# Substitutions in a nanobody against an EVE domain-containing protein

The target is an EVE domain-containing protein from the Terrabacteria group.

Target sequence: MAYWLMKTEPNEYSYDNLVNEGITVWDGISNALALKYLRTMKIGDTALIYHTGKERKIVGTAEIVSLPYPNPTLDDPKLLVIQVKVGNRICNPIHLKQIKQDEYFAGFDLVKLPRLSIVPVSVPYWQRLQEMANG

Starting nanobody: QVQLQESGGGLVQAGGSLRLSCAASGRTSGIYAMGWFRQAPGTEREFVAAIILIFGSAYYADSVKGRFTISIDKAKNTVYLQMNSLKPEDTAVYYCAAKVGGISASGYDYWGQGTQVTVSS

A model of the two together, with the target as the first chain:
């Protein structure tokens, strides 16, 4: 099982939208590195949902429920999508500022690569983030 | 550009079953997902079930899990909601909805007119 962080602009698609819909297709990824990570996702992987823009916070979880596949509405087979189902809302959202202020995360791609919309989350980072969400 | 027509609603005794149908017509090739929502008087519309057309991945609200089953007949562009073990609290207008974008759209884009389900005690 792997852990991911997946970014969305909440004015376009928020965690509340995912709660209200239950399951959706994560589309709109065009960055090559993000697509590379998407190709490695497996069913059962966990995603942290991150709200971009003014919020800049981790707000909840989702589960990966398909393998990646070409977007059926586009003619470019490199543009992949994946299916996700809603997980659990995080009661104490984790703000990017908290992560940046914590030296533990200095190597974390959320900090190092702010434009990357799919970010791998190592087990140590996952555990630390879970501690922050509970504290 | 997408039209949704629900059918199958009605009056049923508690413990009974109903099967709702929702036929999609128009420009259906771009539909990613179809779902069922419901609204009782004085409440907000709430999610019931959804299915992603590719692979048939489904998700259910906790209140209906184990009792309701969503399915799709892709050849007919029709989604079904099999509703078993019905309870009075399932009484609502049930709406079919279709989504033509994933997270690139902010919600379900097309909605049916609704079909009344009434579960008597």
């Amino acid at each position: 099982m792997a852990y991911w962080l997946m970014k969305t602009e909440p004015n376009e698609y928020s965690y509340d939208n995912l709660v209200n819909e239950g399951i959706t297709v994560w589309d709109g990824i065009s960055n090559a590195l993000a697509l590379k990570y998407l190709r490695t996702m497996k069913i059962g992987d966990t995603a942290l949902i991150y709200h971009t823009g003014k919020e800049r916070k981790i707000v909840g979880t989702a589960e990966i429920v398909s393998l990646p596949y070409p977007n059926p509405t586009l003619d470019d087979p490199k543009l992949l999508v994946i299916q996700v189902k809603v997980g659990n809302r995080i009661c104490n959202p984790i703000h990017l500022k908290q992560i940046k202020q914590d030296e533990y995360f200095a190597g974390f791609d959320l900090v190092k690569l702010p434009r990357l919309s799919i970010v791998p989350v190592s087990v140590p980072y996952w555990q630390r983030l879970q501690e922050m969400a509970n504290g | 550009q997408v039209q949704l027509q629900e059918s199958g609603g009605g009056l049923v005794q508690a413990g009974g079953s109903l099967r709702l149908s929702c036929a999609a017509s128009g420009r259906t090739s771009g539909i990613y997902a179809m779902g069922w929502f419901r609204q009782a008087p004085g409440t907000e519309r709430e999610f019931v079930a959804a299915i992603i057309l590719i692979f048939g991945s489904a998700y259910y609200a906790d209140s209906v899990k184990g009792r309701f089953t969503i399915s799709i007949d892709k050849a007919k562009n029709t989604v079904y909601l099999q509703m078993n073990s019905l309870k009075p609290e399932d009484t609502a207008v049930y709406y079919c909805a279709a989504k033509v974008g994933g997270i690139s759209a902010s919600g379900y884009d097309y909605w049916g007119q609704g079909t009344q389900v009434t579960v008597s005690s």

All structures and binding outcomes here are computer predictions, not measurements.

## Ile54Tyr + Ser104Asp

Ile54Tyr + Ser104Asp is predicted to make the binder much less sticky toward the target. In the starting design, numbered sequentially along the chain, Ile54 of CDR2 lies against target Tyr69, and its backbone hydrogen-bonds to target Gln83. Ser104 of CDR3 hydrogen-bonds to target Asp27 through both backbone and side chain.

The mutant has no reliable bound structure. An aspartate beside Asp27 could be repelled, and tyrosine could crowd position 54, but the effects cannot be separated. Neither substitution is kept.

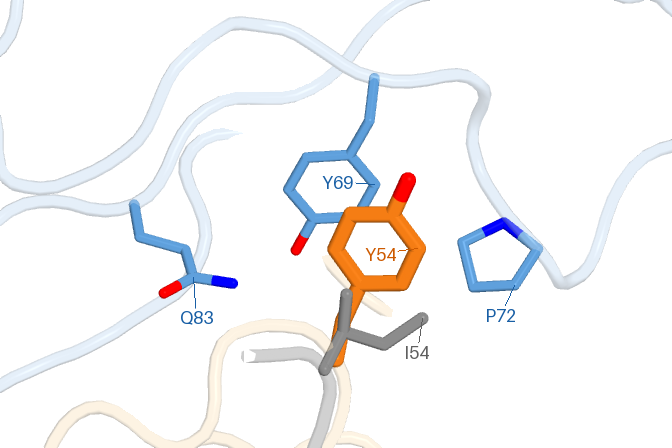
Ile54Tyr overlaid on the earlier pose near target Tyr69, Pro72 and Gln83, with the old side chain gray, the new one orange and target residues blue. In every panel, a dashed line is a polar contact in that particular model; some don't hold up in repeat predictions, and the text doesn't count them.

## Ser104Thr

The binder is changed by Ser104Thr, and the prediction is enhanced binding. Threonine retains serine's hydrogen bonds to target Asp27 and also packs against that residue. Its extra methyl group probably adds close contact without sacrificing the hydroxyl. This mutant becomes the best design so far.

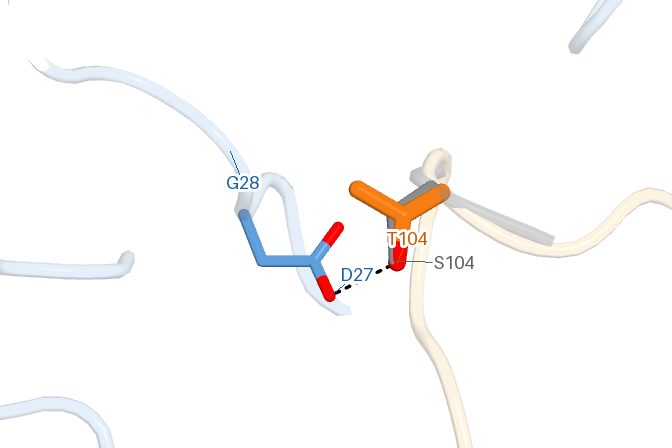
Ser104Thr beside target Asp27 and Gly28.

## Ile52Ala + Ser106Pro

In the model, the Ile52Ala + Ser106Pro mutant binds more strongly than the best design so far. Ile52 of CDR2 contacts target Ile23, Thr24, Val25 and Gln83, whereas alanine reaches only Ile23. In CDR3, Ser106 grazes target Glu12, Tyr13, Asn17 and Glu21, whereas proline settles against Tyr13.

Binder Tyr32 also changes partners, giving up its hydrogen bonds to target Asp27 and Asn71 for one to the Val25 backbone and contact with Thr24. Framework Phe47 gains contact with target Gly22. Alanine may make room for this arrangement and proline may stiffen CDR3, though neither can be credited alone. Both are carried forward.

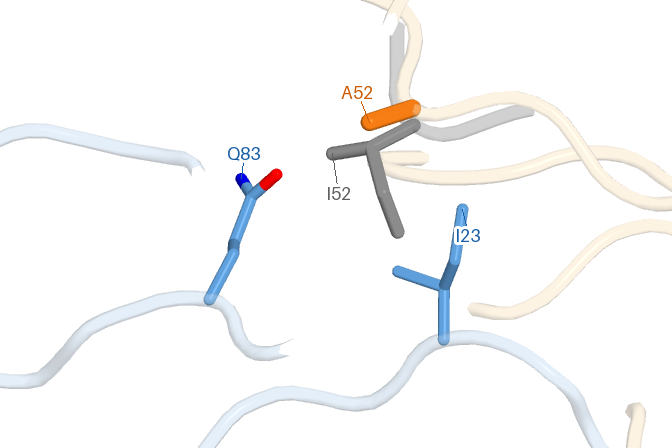
Ile52Ala near target Ile23 and Gln83, with the old binder overlaid on the new pose.

## Ala58Arg + Gly102Leu

Predicted affinity for the Ala58Arg + Gly102Leu mutant falls steeply. The backbone of Ala58, in CDR2, hydrogen-bonds to target Lys85, while Gly102, in CDR3, skims target Thr24, Val25 and Asp27. The mutant cannot be placed with confidence. Arginine would bring positive charge near a lysine, and leucine may not fit where glycine does. Either could be responsible, and both are dropped.

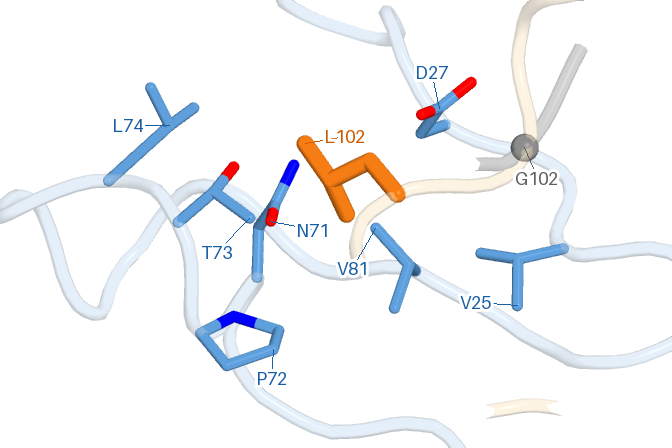
Gly102Leu overlaid on the earlier pose near target Val25, Asp27, Asn71 and Pro72.

## Gly101Ser

Modelled with the target, the Gly101Ser mutant is a far weaker binder. Gly101 of CDR3 only brushes target Thr24, yet serine here leaves no dependable pose. That faint contact does not explain the loss; the loop may need a backbone shape or tight clearance that glycine allows. Glycine stays.

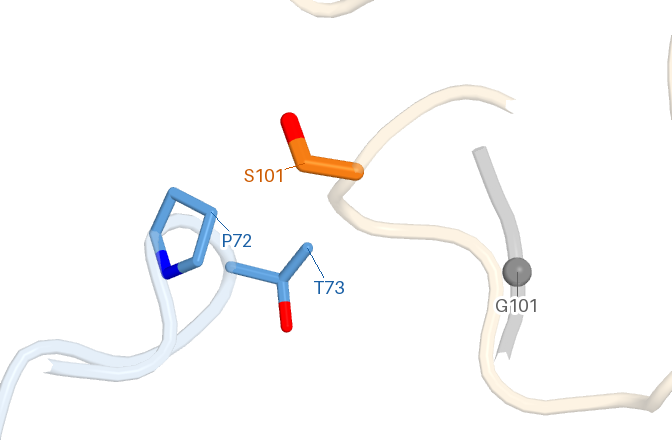
Gly101Ser overlaid on the earlier pose near target Pro72 and Thr73.

## Tyr32Thr

For Tyr32Thr, the predicted outcome is a large loss of affinity. Tyr32 of CDR1 rests against target Thr24, Val25 and Gln83 and hydrogen-bonds to the Val25 backbone. With threonine, no convincing complex emerges. It still offers a hydroxyl, but probably lacks the reach and broad surface of the aromatic ring. Tyrosine is retained.

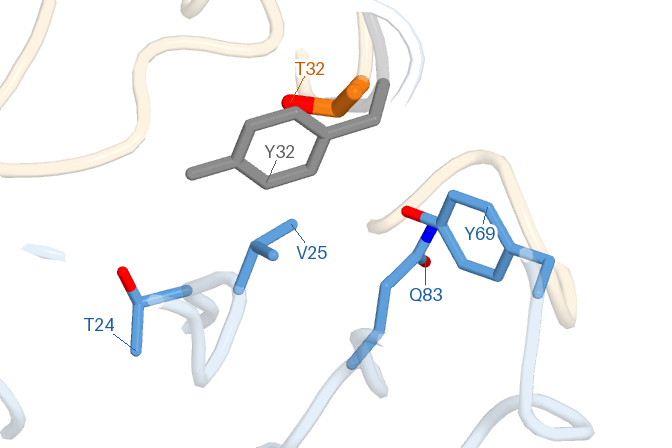
Tyr32Thr overlaid on the earlier pose near target Thr24, Val25 and Gln83.

## Ala58Pro + Tyr108Trp

Ala58Pro + Tyr108Trp renders the modelled binder far less sticky. Ala58 makes its backbone hydrogen bond to target Lys85, and Tyr108 of CDR3 lies against target Glu21 and hydrogen-bonds to its backbone. The mutant's placement is uncertain. Proline could distort the backbone at position 58, while tryptophan is bulkier than tyrosine and lacks its hydroxyl. The cause remains open, and neither is kept.

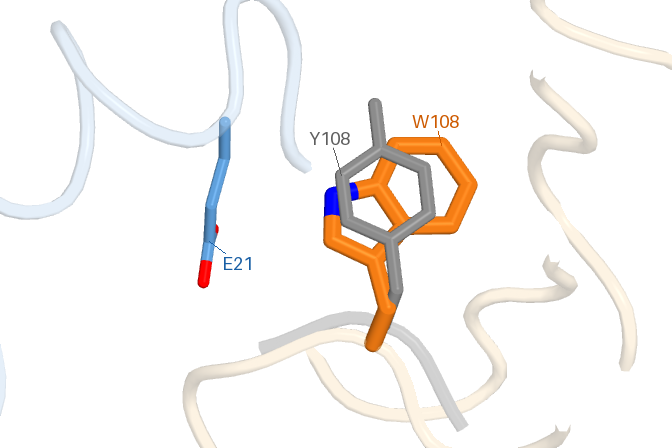
Tyr108Trp beside target Glu21.

## Gly107Ser

When the binder receives Gly107Ser, the expected result is severely impaired binding. Gly107 of CDR3 hydrogen-bonds through its backbone to target Glu21, and the mutant has no well-defined pose. Serine has the same backbone groups, so its side chain may crowd the site or disfavor the loop shape that presents them. Glycine remains.

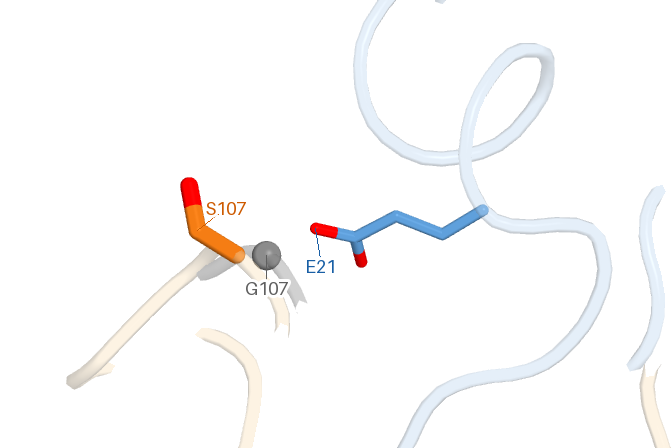
Gly107Ser beside target Glu21.

## Thr104Tyr

The Thr104Tyr mutant is predicted to bind much less strongly than the best design so far. Thr104 both packs against and hydrogen-bonds to target Asp27; with tyrosine, the bound arrangement becomes unreliable. Serine and threonine hold a hydroxyl close to the backbone, whereas tyrosine carries it beyond a large ring, probably too far out for this site. Threonine stays.

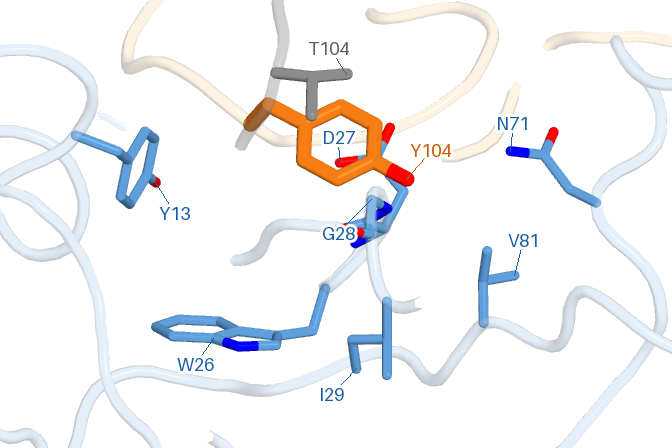
Thr104Tyr overlaid on the earlier pose near target Trp26, Asp27 and Gly28.

## Ala50Ile + Gly102Leu

Computed affinity for the Ala50Ile + Gly102Leu mutant drops sharply. Ala50 of CDR2 touches target Ile23, and Gly102 passes lightly over target Thr24, Val25 and Asp27. No trustworthy complex is obtained, and both substitutions are discarded. Gly102Leu has now accompanied a large predicted loss with different partners, which casts suspicion on leucine and leaves the effect of Ala50Ile unknown.

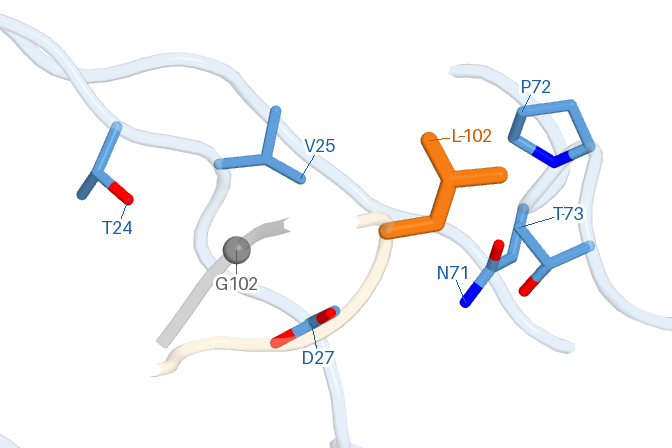
Gly102Leu overlaid on the earlier pose near target Thr24, Val25 and Asp27.

## Pro106Ile

In the modelled complex, the Pro106Ile mutant is a much weaker binder. Proline lies against target Tyr13, whereas isoleucine contacts target Asn17 instead. Hydrophobicity alone therefore seems insufficient: proline probably contributes by fitting against the aromatic ring, restraining the loop, or both. It is retained.

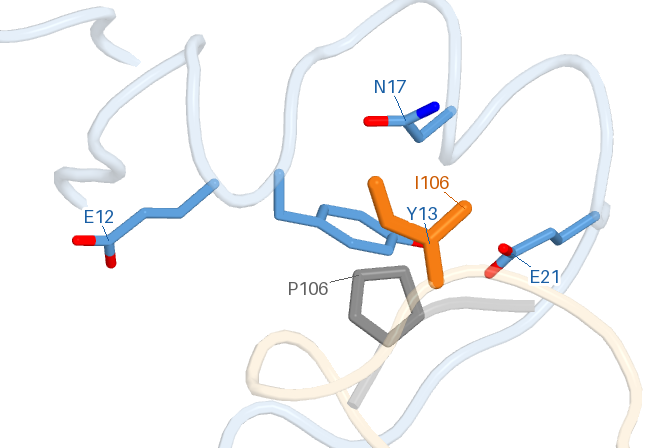
Pro106Ile among target Glu12, Tyr13, Asn17 and Glu21.

## Tyr32Leu + Ala52Met

The prediction for Tyr32Leu + Ala52Met is a major loss of affinity. Leucine cannot supply the side-chain hydrogen bond that Tyr32 offers the target's Val25 backbone, and methionine adds bulk where Ala52 meets target Ile23. The mutant finds no secure pose. This agrees with a need for tyrosine at position 32, although methionine may share the blame. Neither is adopted.

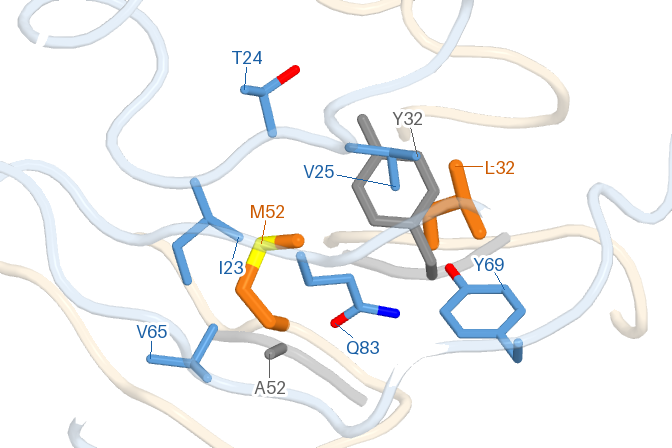
Tyr32Leu + Ala52Met overlaid on the earlier pose near target Ile23, Thr24, Val25 and Gln83.

## Ala52Phe

Ala52Phe is expected to leave the binder less sticky toward the target. Phenylalanine reaches beyond target Ile23 to Val25 and Gln83, but the pose shifts. Binder Tyr32 loses target Thr24 and its bond to the Val25 backbone, returning to Asp27 and Asn71, and binder Phe47 loses target Asn20.

Tyr32 had the same hydrogen-bond partners when position 52 held isoleucine. A large side chain here thus seems to gain contacts at the expense of its neighbors. Alanine stays.

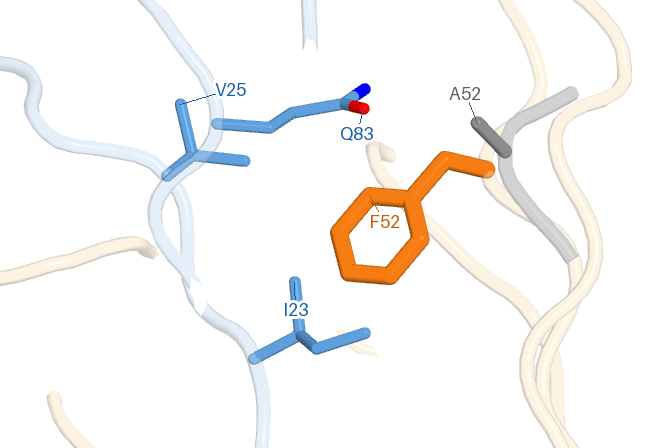
Ala52Phe near target Ile23, Val25 and Gln83, with the old binder overlaid on the new pose.

## Gly102Ser + Ile103Pro

The binder is changed by Gly102Ser + Ile103Pro, and a large impairment of binding is predicted. Next to the lightly touching Gly102, Ile103 packs against target Tyr13 and Trp26, while its backbone hydrogen-bonds to the target's Val25 backbone and to Asp27.

The mutant yields no credible pose. Proline has no amide hydrogen to donate and could disrupt this pairing, while serine may crowd position 102. Their contributions are unresolved, and both are dropped.

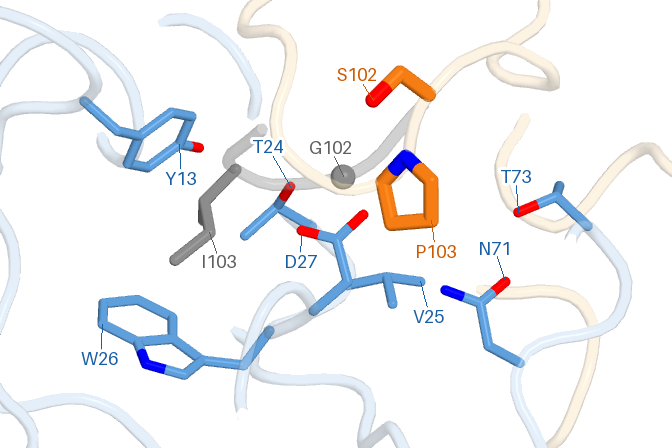
Gly102Ser + Ile103Pro overlaid on the earlier pose near target Tyr13, Val25, Trp26 and Asp27.

## Ala50Val

The Ala50Val mutant appears, in the model, to bind far more strongly than the best design so far. Valine keeps alanine's contact with target Ile23 and extends it to Gly22. Its compact, branched side chain probably fills a small gap, since a target glycine leaves room for close approach. The substitution is carried forward.

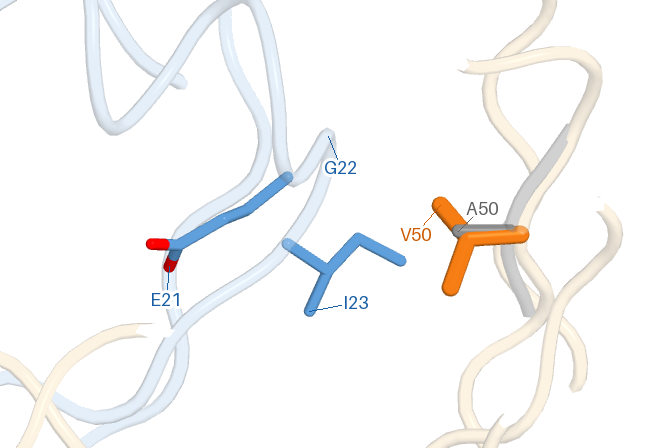
Ala50Val near target Glu21, Gly22 and Ile23.

## Lys99Met

Predicted affinity for the Lys99Met mutant goes down. Lys99 of CDR3 forms a salt bridge with target Glu21 and lies along Ile23 and Thr24. Methionine, similar in length but uncharged, merely packs against Glu21. Binder Tyr32 also loses its bond to the target's Val25 backbone, and binder Phe47 loses target Asn20 and Glu21. The charge pair likely helps seat the wider interface, so lysine is kept.

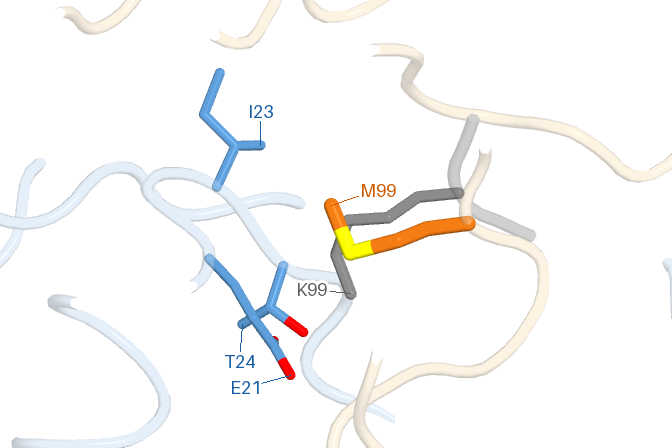
Lys99Met near target Glu21, Ile23 and Thr24.

## What the target asks of a binder

The best design overall carries Ala50Val + Ile52Ala + Ser104Thr + Ser106Pro. It has a confidently modelled interface and is predicted to bind far better than the starting nanobody.

Final sequence: QVQLQESGGGLVQAGGSLRLSCAASGRTSGIYAMGWFRQAPGTEREFVAVIALIFGSAYYADSVKGRFTISIDKAKNTVYLQMNSLKPEDTAVYYCAAKVGGITAPGYDYWGQGTQVTVSS

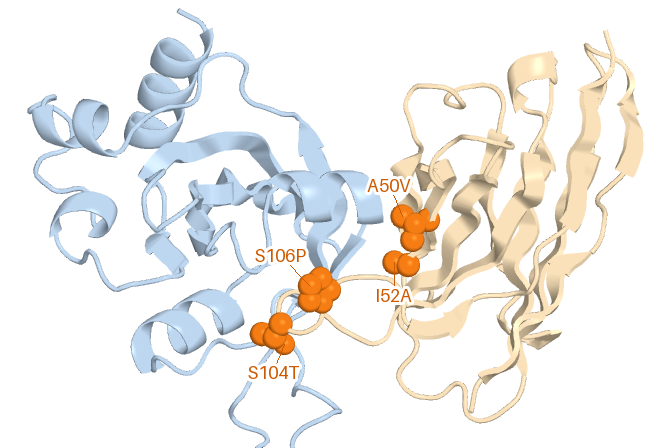
The final complex, with the target pale blue, the binder pale orange and the substituted side chains as orange spheres.

The predictions favor a binder that closely follows the target from Asn20 to Asp27. Target Glu21 is met by a positive charge at binder position 99, the backbone of Gly107 and the ring of Tyr108. Target Gly22 and Ile23 suit a compact hydrophobic valine at position 50, with framework Phe47 alongside. A small residue at position 52 seems to let binder Tyr32 bond to the target's Val25 backbone.

Further along, binder Ile103 pairs its backbone with target Val25 and packs against Tyr13 and Trp26. Proline at 106 suits target Tyr13, and the short hydroxyl-bearing threonine at 104 suits target Asp27. In CDR2, Phe55 contacts target Ile43 and Ser66, while Ser57, Ala58 and Tyr59 gather around target Lys85; none of these was varied alone.

The predictions disfavor bulk at binder positions 52 and 104, and the loss of Tyr32, Pro106 or the charge of Lys99. They also favor keeping the CDR3 glycines at 101 and 107, and probably 102, where even a small side chain may upset the fit.